The target is TsaE, a tRNA threonylcarbamoyladenosine biosynthesis protein from Actinomycetota.

Target sequence: MQLLSSSPEETEAIAGRIARELRVGDVVTVSGELGAGKTTFVRGACRELGVTAPVTSPTYTIGHRYEGEPDVSHLDLYRFTGVSPAEWGDLEPYFENAIVFVEWPEAAGSGLPAVRLQVRLDHSDPGRADEGRRSIRLDGADAALVERLGRADPGVRHRDRPGDERARR

Starting minibinder: MSEVERKLAEIEALLAEAAEGIERTDELMERLRRAGGEEARRIRRDLQREYDRVMALKVRANALVDEVRALLAQ

Predicted complex (target, then binder):
Amino acid sequence: MQLLSSSPEETEAIAGRIARELRVGDVVTVSGELGAGKTTFVRGACRELGVTAPVTSPTYTIGHRYEGEPDVSHLDLYRFTGVSPAEWGDLEPYFENAIVFVEWPEAAGSGLPAVRLQVRLDHSDPGRADEGRRSIRLDGADAALVERLGRADPGVRHRDRPGDERARR
Amino acid sequence: MSEVERKLAEIEALLAEAAEGIERTDELMERLRRAGGEEARRIRRDLQREYDRVMALKVRANALVDEVRALLAQ
Repeated sequence: MQLLSSSPEETEAIAGRIARELRVGDVVTVSGELGAGKTTFVRGACRELGVTAPVTSPTYTIGHRYEGEPDVSHLDLYRFTGVSPAEWGDLEPYFENAIVFVEWPEAAGSGLPAVRLQVRLDHSDPGRADEGRRSIRLDGADAALVERLGRADPGVRHRDRPGDERARR
Repeated sequence: MSEVERKLAEIEALLAEAAEGIERTDELMERLRRAGGEEARRIRRDLQREYDRVMALKVRANALVDEVRALLAQ
């Protein structure tokens, strides 16, 4: 499934709508190039889940845990090597009683819990000079999530690329 | 056994190279904070290349870890 976003605010709104479908124990991976909007996406999801603390990149620590409804963990595995039991022990608490967003999931190899949803953000048209536009690809979205995202947000398009939003496509 | 030892050495080398790449991305990020205009765009492109390189090294290292695990299970 692919969605288009024309602004950071729209990226956050899409993320919030996705977050409504998440439950404690769900693991969501967030991938994309530098500046593609990964932390913006996580911020939008966190806001929908009741997080009031500032959401920032956890790059210099393995992650942040935010109080919300439910709690949210935001991990960045860029510096994670995956070779020591101590590193894995440091990760374990972040997966308890939380929805978990993981940036740079490839560093964990096969060690992550089962992933509910894979989110990839890219610039929407590499041949165009449209700097503000993003594509948001979802892998693992079930049919119910796809339908709700297409129906409820007039600014979100997942089946129609010409830029017009029509309710109930 | 010498196959396992060669793979473990390669894993170590890949992870050491990834650590060097992380240092380079830290340096590039610092330069980016001071840069503007075309220089900033060039640094962002260099950063993206280094991020992609670090990721490829880690993916390869993890694949080798899986191969070692399989060999030790025989």

All structures and outcomes here are computed predictions, and none has been tested by experiment.

Trial 1 makes M29R in the starting design, which serves as the first reference. M29, on the binder's first helix, has no lasting contact with the target. The edit is expected to enhance affinity, and the variant becomes the reference. The new arginine lies close to the target's R79, a pairing of like charges that does not explain the gain.

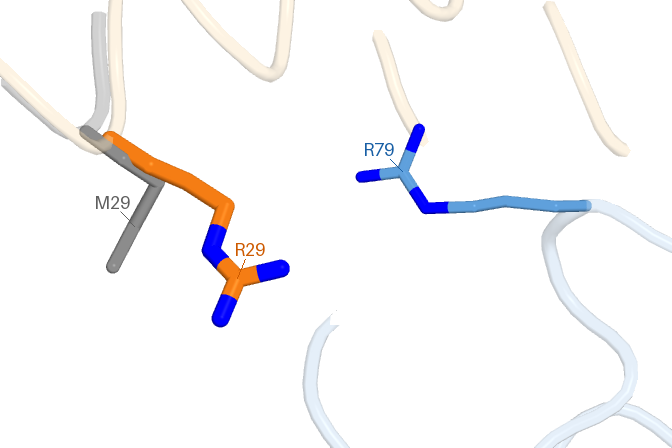
M29R beside target R79, with the old side chain in gray, the new one in orange and the target in blue. Each close-up shows one of several predicted models, with close polar atoms joined by dashes; the description keeps to bonds found in a majority of the models.

Trial 2 makes L47Q on the second helix, where the leucine rests against target L34. Binding is predicted to weaken greatly. The glutamine still meets L34, and binder M55 gains contact with target Y78. A polar amide is probably a poor substitute for a hydrocarbon next to the target's leucine.

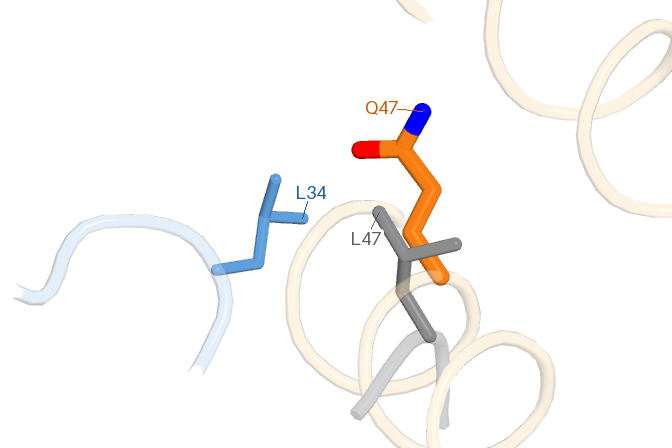
L47Q beside target L34.

Trial 3 combines I22M/L47F/M55Y/N62W. In the reference, I22 touches target Y78 and R79, L47 touches target L34, and M55 lies against target W104 and E106. N62 hydrogen-bonds to the target backbone at E106 and A107 and touches G109. The set is expected to reduce affinity sharply. M22 keeps the same partners and F47 adds target W104, but Y55 loses W104, and W62 rests on A107 with no hydrogen bonds. Among other shifts, binder Q48 and V54 lose their contacts. The larger rings may disturb the fit, though no single edit can be blamed.

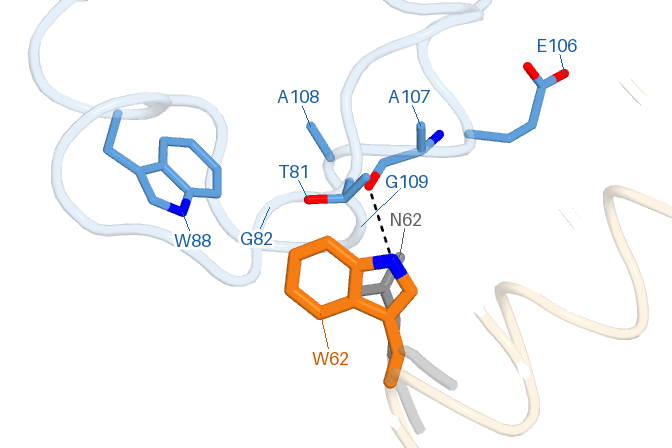
N62W with target T81, G82, W88 and E106 to G109.

Trial 4 makes Y51F/K58N/N62R/D66R. Y51 sits against target L34, Y78 and W104, while K58 hydrogen-bonds to the target backbone at Y78 and F80 and touches A107. N62 bonds to the backbone of target E106 and A107, and D66 to target S110. Together the edits are predicted to weaken binding. The binder shifts: F51 loses L34, N58 only touches target T81, and R66 finds no steady partner, while R62 bonds to the backbone of target T81 and A107. Losing the lysine's hydrogen bonds is one plausible cause among several.

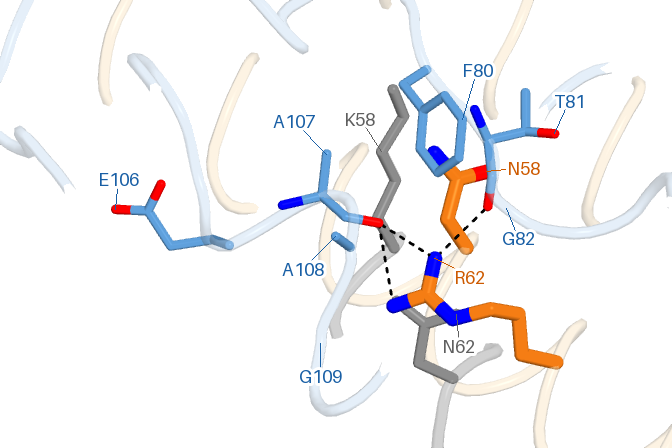
K58N/N62R with target F80 to G82 and E106 to G109.

Trial 5 makes R44F at a second-helix position that only grazes target L34. Predicted affinity is essentially unchanged, so the reference keeps R44. The phenylalanine settles against L34, but binder Q48 loses contact with target E33, and binder D52 comes near that same acidic residue. These gains and losses may cancel.

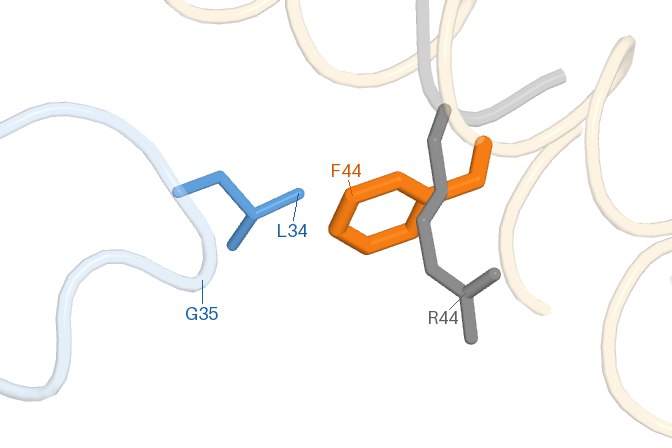
R44F with target L34 and G35.

Trial 6 makes V54A, shortening a second-helix side chain that touches target Y78. A large reduction in affinity is expected. The alanine still reaches Y78, but binder T25 loses both its hydrogen bond and its packing with that tyrosine. The valine's bulk may hold the ring where both helices can engage it.

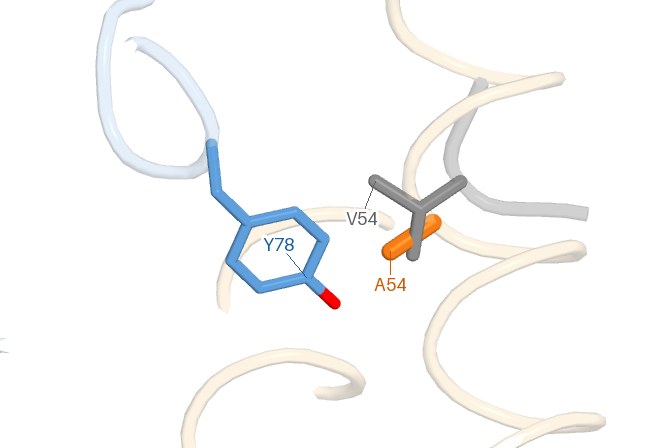
V54A beside target Y78.

Trial 7 combines T25Y/Y51F/V54A/K58E. All the original residues engage target Y78: T25, Y51 and V54 lie against it, T25 also hydrogen-bonds to it, and K58 bonds to its backbone. The combination is predicted to weaken binding severely. The variant cannot be placed reliably on the target, so its contacts are unknown. Remodelling so much around Y78 plausibly disrupts the site, and glutamate cannot donate hydrogen bonds as lysine does.

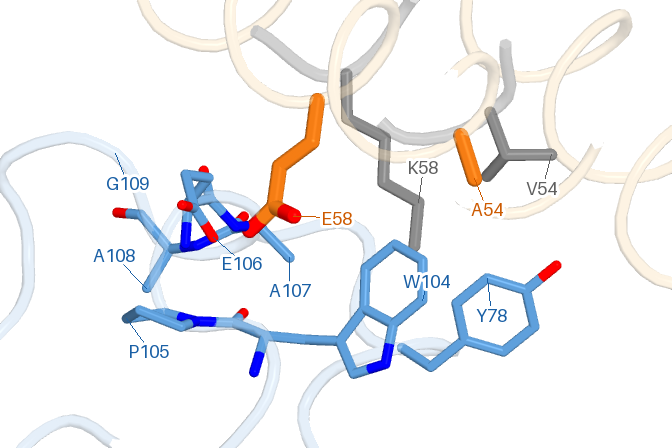
V54A/K58E overlaid on the reference pose, with target Y78 and W104 to G109.

Trial 8 makes L8E/E23A/M55I/N62R. L8 and E23 have no steady target partners, M55 touches target W104 and E106, and N62 bonds to the target backbone at E106 and A107. The edits are predicted to strengthen binding, and all enter the reference. I55 keeps the methionine's partners, R62 bonds to the backbone of target G82, and binder K58 adds a bond to the backbone of target L77. Binder D66 loses its bond to target S110. Arginine's reach may help seat the helix against these loops, but this trial does not separate the edits.

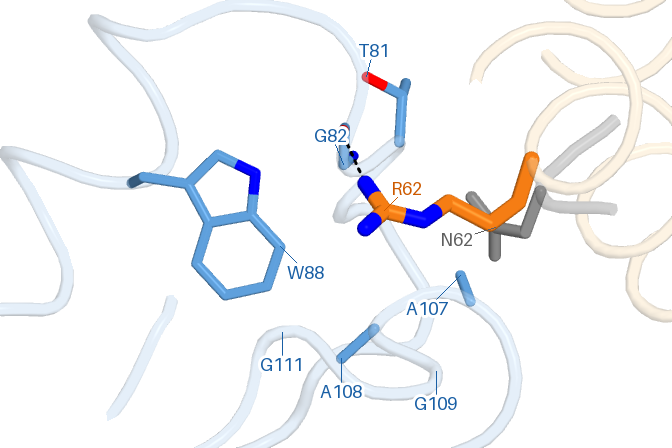
N62R with target T81, G82, W88, A107 to G109 and G111.

Trial 9 makes K58I. The lysine now hydrogen-bonds to the target backbone at L77, Y78 and F80, and also touches A107. This edit is expected to reduce affinity greatly, and no dependable pose emerges. Isoleucine is shorter and has no amino group to offer backbone carbonyls, so it probably removes a polar anchor.

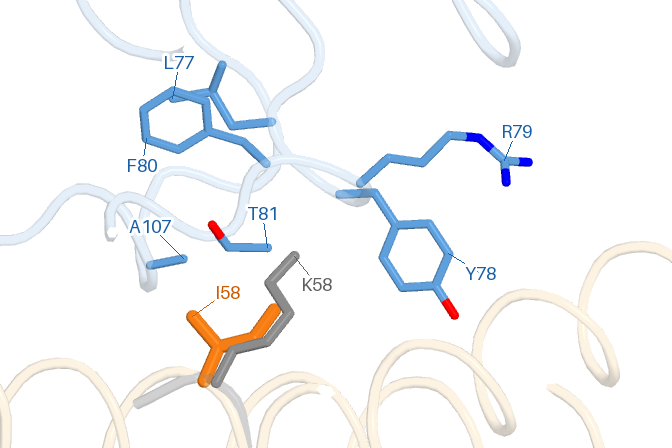
K58I overlaid on the reference pose, with target L77 to T81 and A107.

Trial 10 pairs A9R/V65A. A9 has no regular target contact, while V65, late in the second helix, touches target V83. Affinity is expected to be enhanced, and both edits are carried forward. R9 finds no steady partner, and A65 still touches V83. Binder R44 now rests on target L34, while binder R62 trades its hydrogen bond to target G82 for packing there and bonds to the backbone of target A107. The smaller alanine may let the helix settle better, although R9 could also contribute.

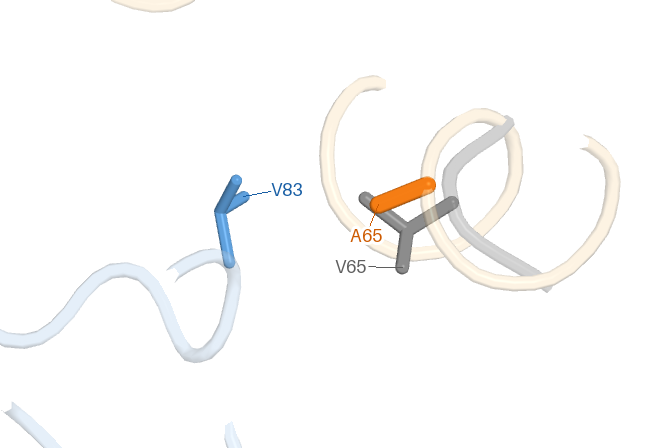
V65A beside target V83.

Trial 11 makes V54M, lengthening the side chain that lies against target Y78. Much weaker binding is predicted. The variant's placement is too uncertain to give contacts. Since alanine also fares badly here, the space beside Y78 seems to suit a compact, branched residue of valine's size.

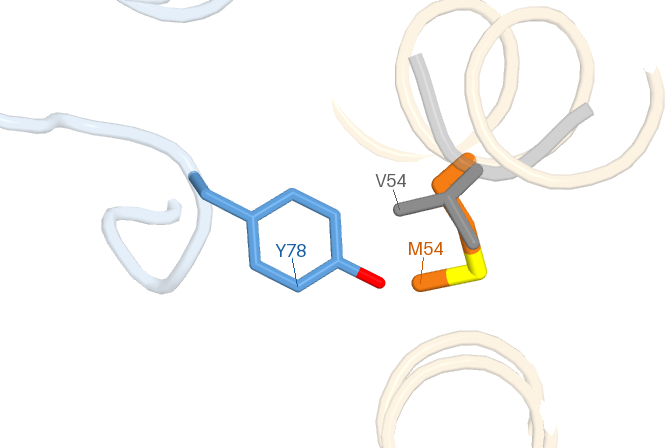
V54M beside target Y78.

Trial 12 makes L15I/I22L on the first helix. L15 touches target T81 and V83, and I22 touches target Y78 and R79. The pair is expected to reduce affinity substantially. I15 keeps its partners, but L22 loses R79. Binder T25 stops packing against Y78, and binder R44 and Q48 lose their hold on target L34. Because both edits exchange isomers, side-chain shape probably matters at one or both positions.

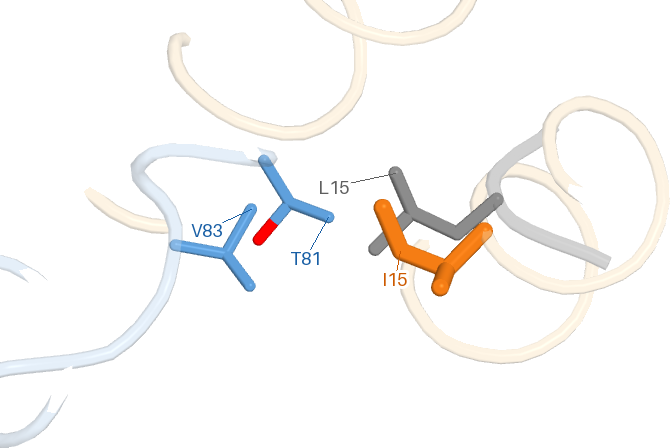
L15I with target T81 and V83.

Trial 13 combines Q48L/Y51W/K58F/R62Q. Q48 touches target E33 and bonds to the backbone of L34, while Y51 lies against target L34, Y78 and W104. K58 bonds to the target backbone at L77, Y78 and F80, and R62 does so at A107 and A108. The set is predicted to weaken binding by a wide margin, with no trustworthy pose. Lost hydrogen bonds and added aromatic bulk are both plausible causes.

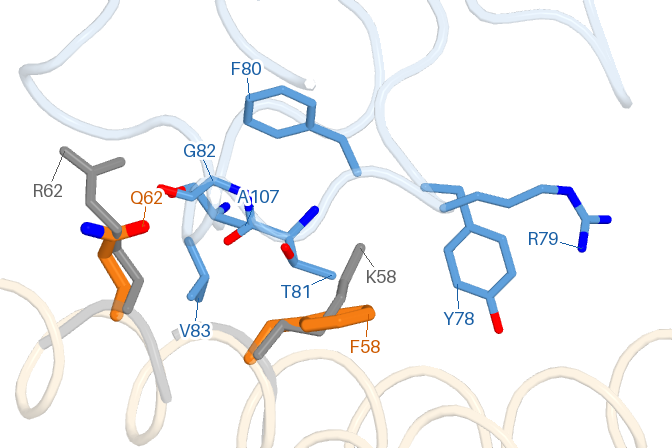
K58F/R62Q overlaid on the reference pose, with target Y78 to V83 and A107.

Trial 14 makes R62N, restoring the starting residue. The arginine lies against target G82 and bonds to the backbone of A107 and A108. On its own, the reversion is expected to reduce affinity sharply. Asparagine keeps the A107 bond and touches target G109, but gives up G82 and A108. Binder K58 loses its bond to target L77, and binder R44 and A65 lose their contacts. This suggests that arginine's span between target loops helps, and that it contributes to the gain in trial 8.

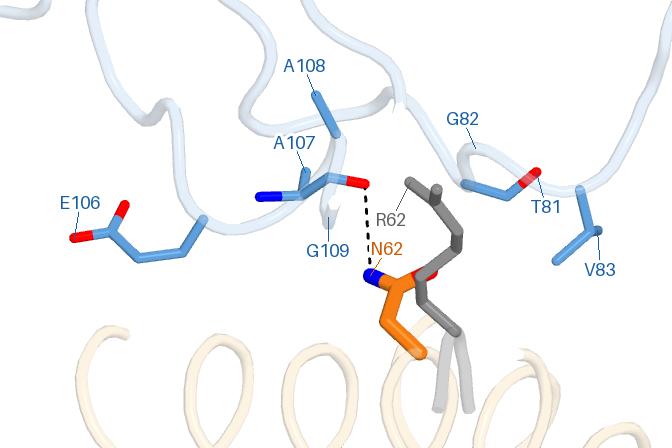
R62N with target T81 to V83 and E106 to G109.

Trial 15 makes I22G, removing the side chain that rests on target Y78 and R79. Binding is predicted to be far weaker, and the binder has no well-defined position. Glycine probably leaves a gap at the interface, and its flexibility may also destabilize the first helix.

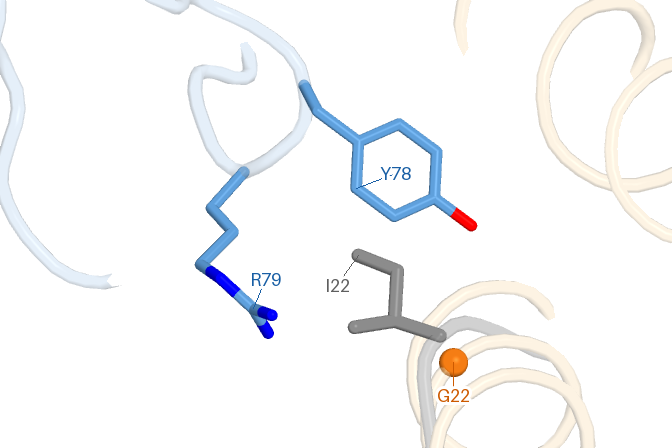
I22G overlaid on the reference pose, with target Y78 and R79.

Trial 16 makes R62L, replacing the arginine that links target G82 with the backbone of A107 and A108. The expected result is a steep drop in affinity. Leucine touches G82 and A107 but forms no hydrogen bonds, and binder K58 again loses its bond to target L77. Taken with R62N, this suggests that the position needs both length and hydrogen-bond donors.

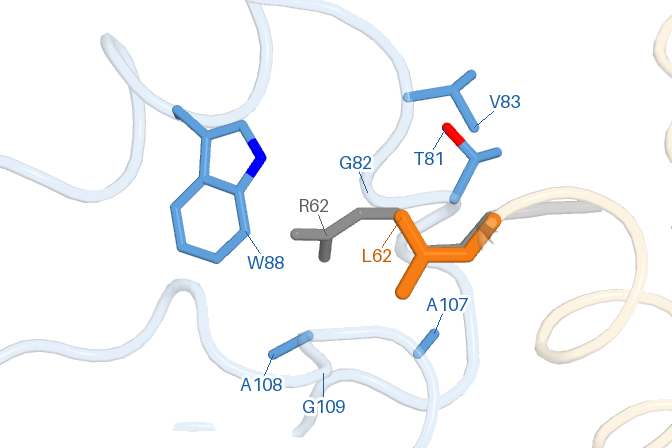
R62L with target T81 to V83, W88 and A107 to G109.

Trial 17 makes E8L/E27R/R29E/A65V. E8 and E27 have no steady target contacts, R29 lies near target R79, and A65 touches target V83. The edits are predicted to weaken binding greatly. L8, R27 and E29 make no lasting contacts, so the glutamate gains no salt bridge to R79. V65 still meets V83, while binder T25 and R62 lose their packing against target Y78 and G82, respectively. Undoing parts of earlier gains may be responsible, but the contacts do not single out an edit.

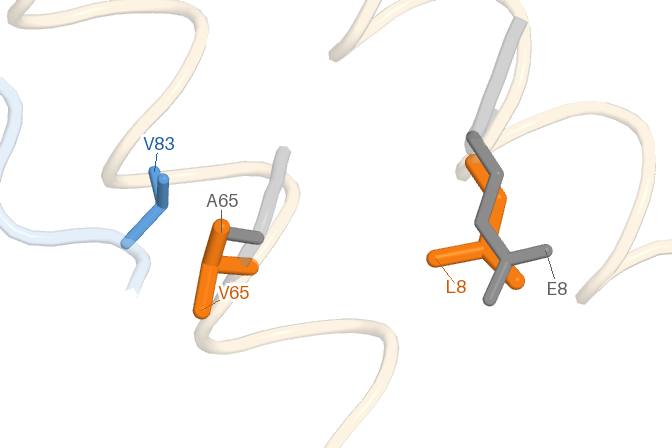
E8L/A65V, shown with target V83.

The best design overall is the reference from trial 10. It carries L8E/A9R/E23A/M29R/M55I/N62R/V65A and is predicted to bind far more strongly than the starting design, through a confidently modelled interface.

Final sequence: MSEVERKEREIEALLAEAAEGIARTDELRERLRRAGGEEARRIRRDLQREYDRVIALKVRARALADEVRALLAQ

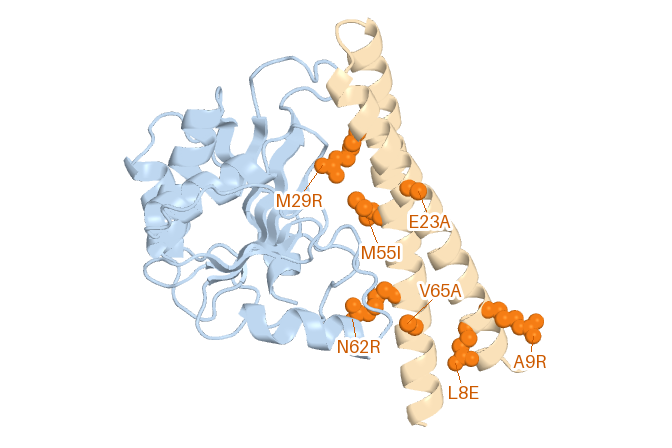
The final complex, with the target in pale blue, the binder in pale orange and side chains that differ from the start as orange spheres.

The predictions favor a binder that fits closely around target Y78 and hydrogen-bonds to the backbone of the nearby loops. Binder I22, T25, Y51 and V54 surround that tyrosine, with single edits supporting a substantial side chain such as isoleucine at 22 and valine over a smaller or longer residue at 54. Binder positions 58 and 62 favor long, positively charged donors: lysine for the target backbone at L77, Y78 and F80, and arginine to bridge target G82 with A107 and A108. Binder position 47 favors a hydrophobic residue against target L34.

Arginine at binder position 29 is preferred to methionine for reasons the contacts leave open, while I55 and A65 are supported only as parts of combined edits. The salt bridge from binder D26 to target R79 and the bond from binder Q48 to the target's L34 backbone are retained but not tested alone. The predictions argue against a polar residue at binder position 47, glycine at 22, resizing 54, shorter or nonpolar residues at 58 and 62, and adding several bulky rings to the interface at once.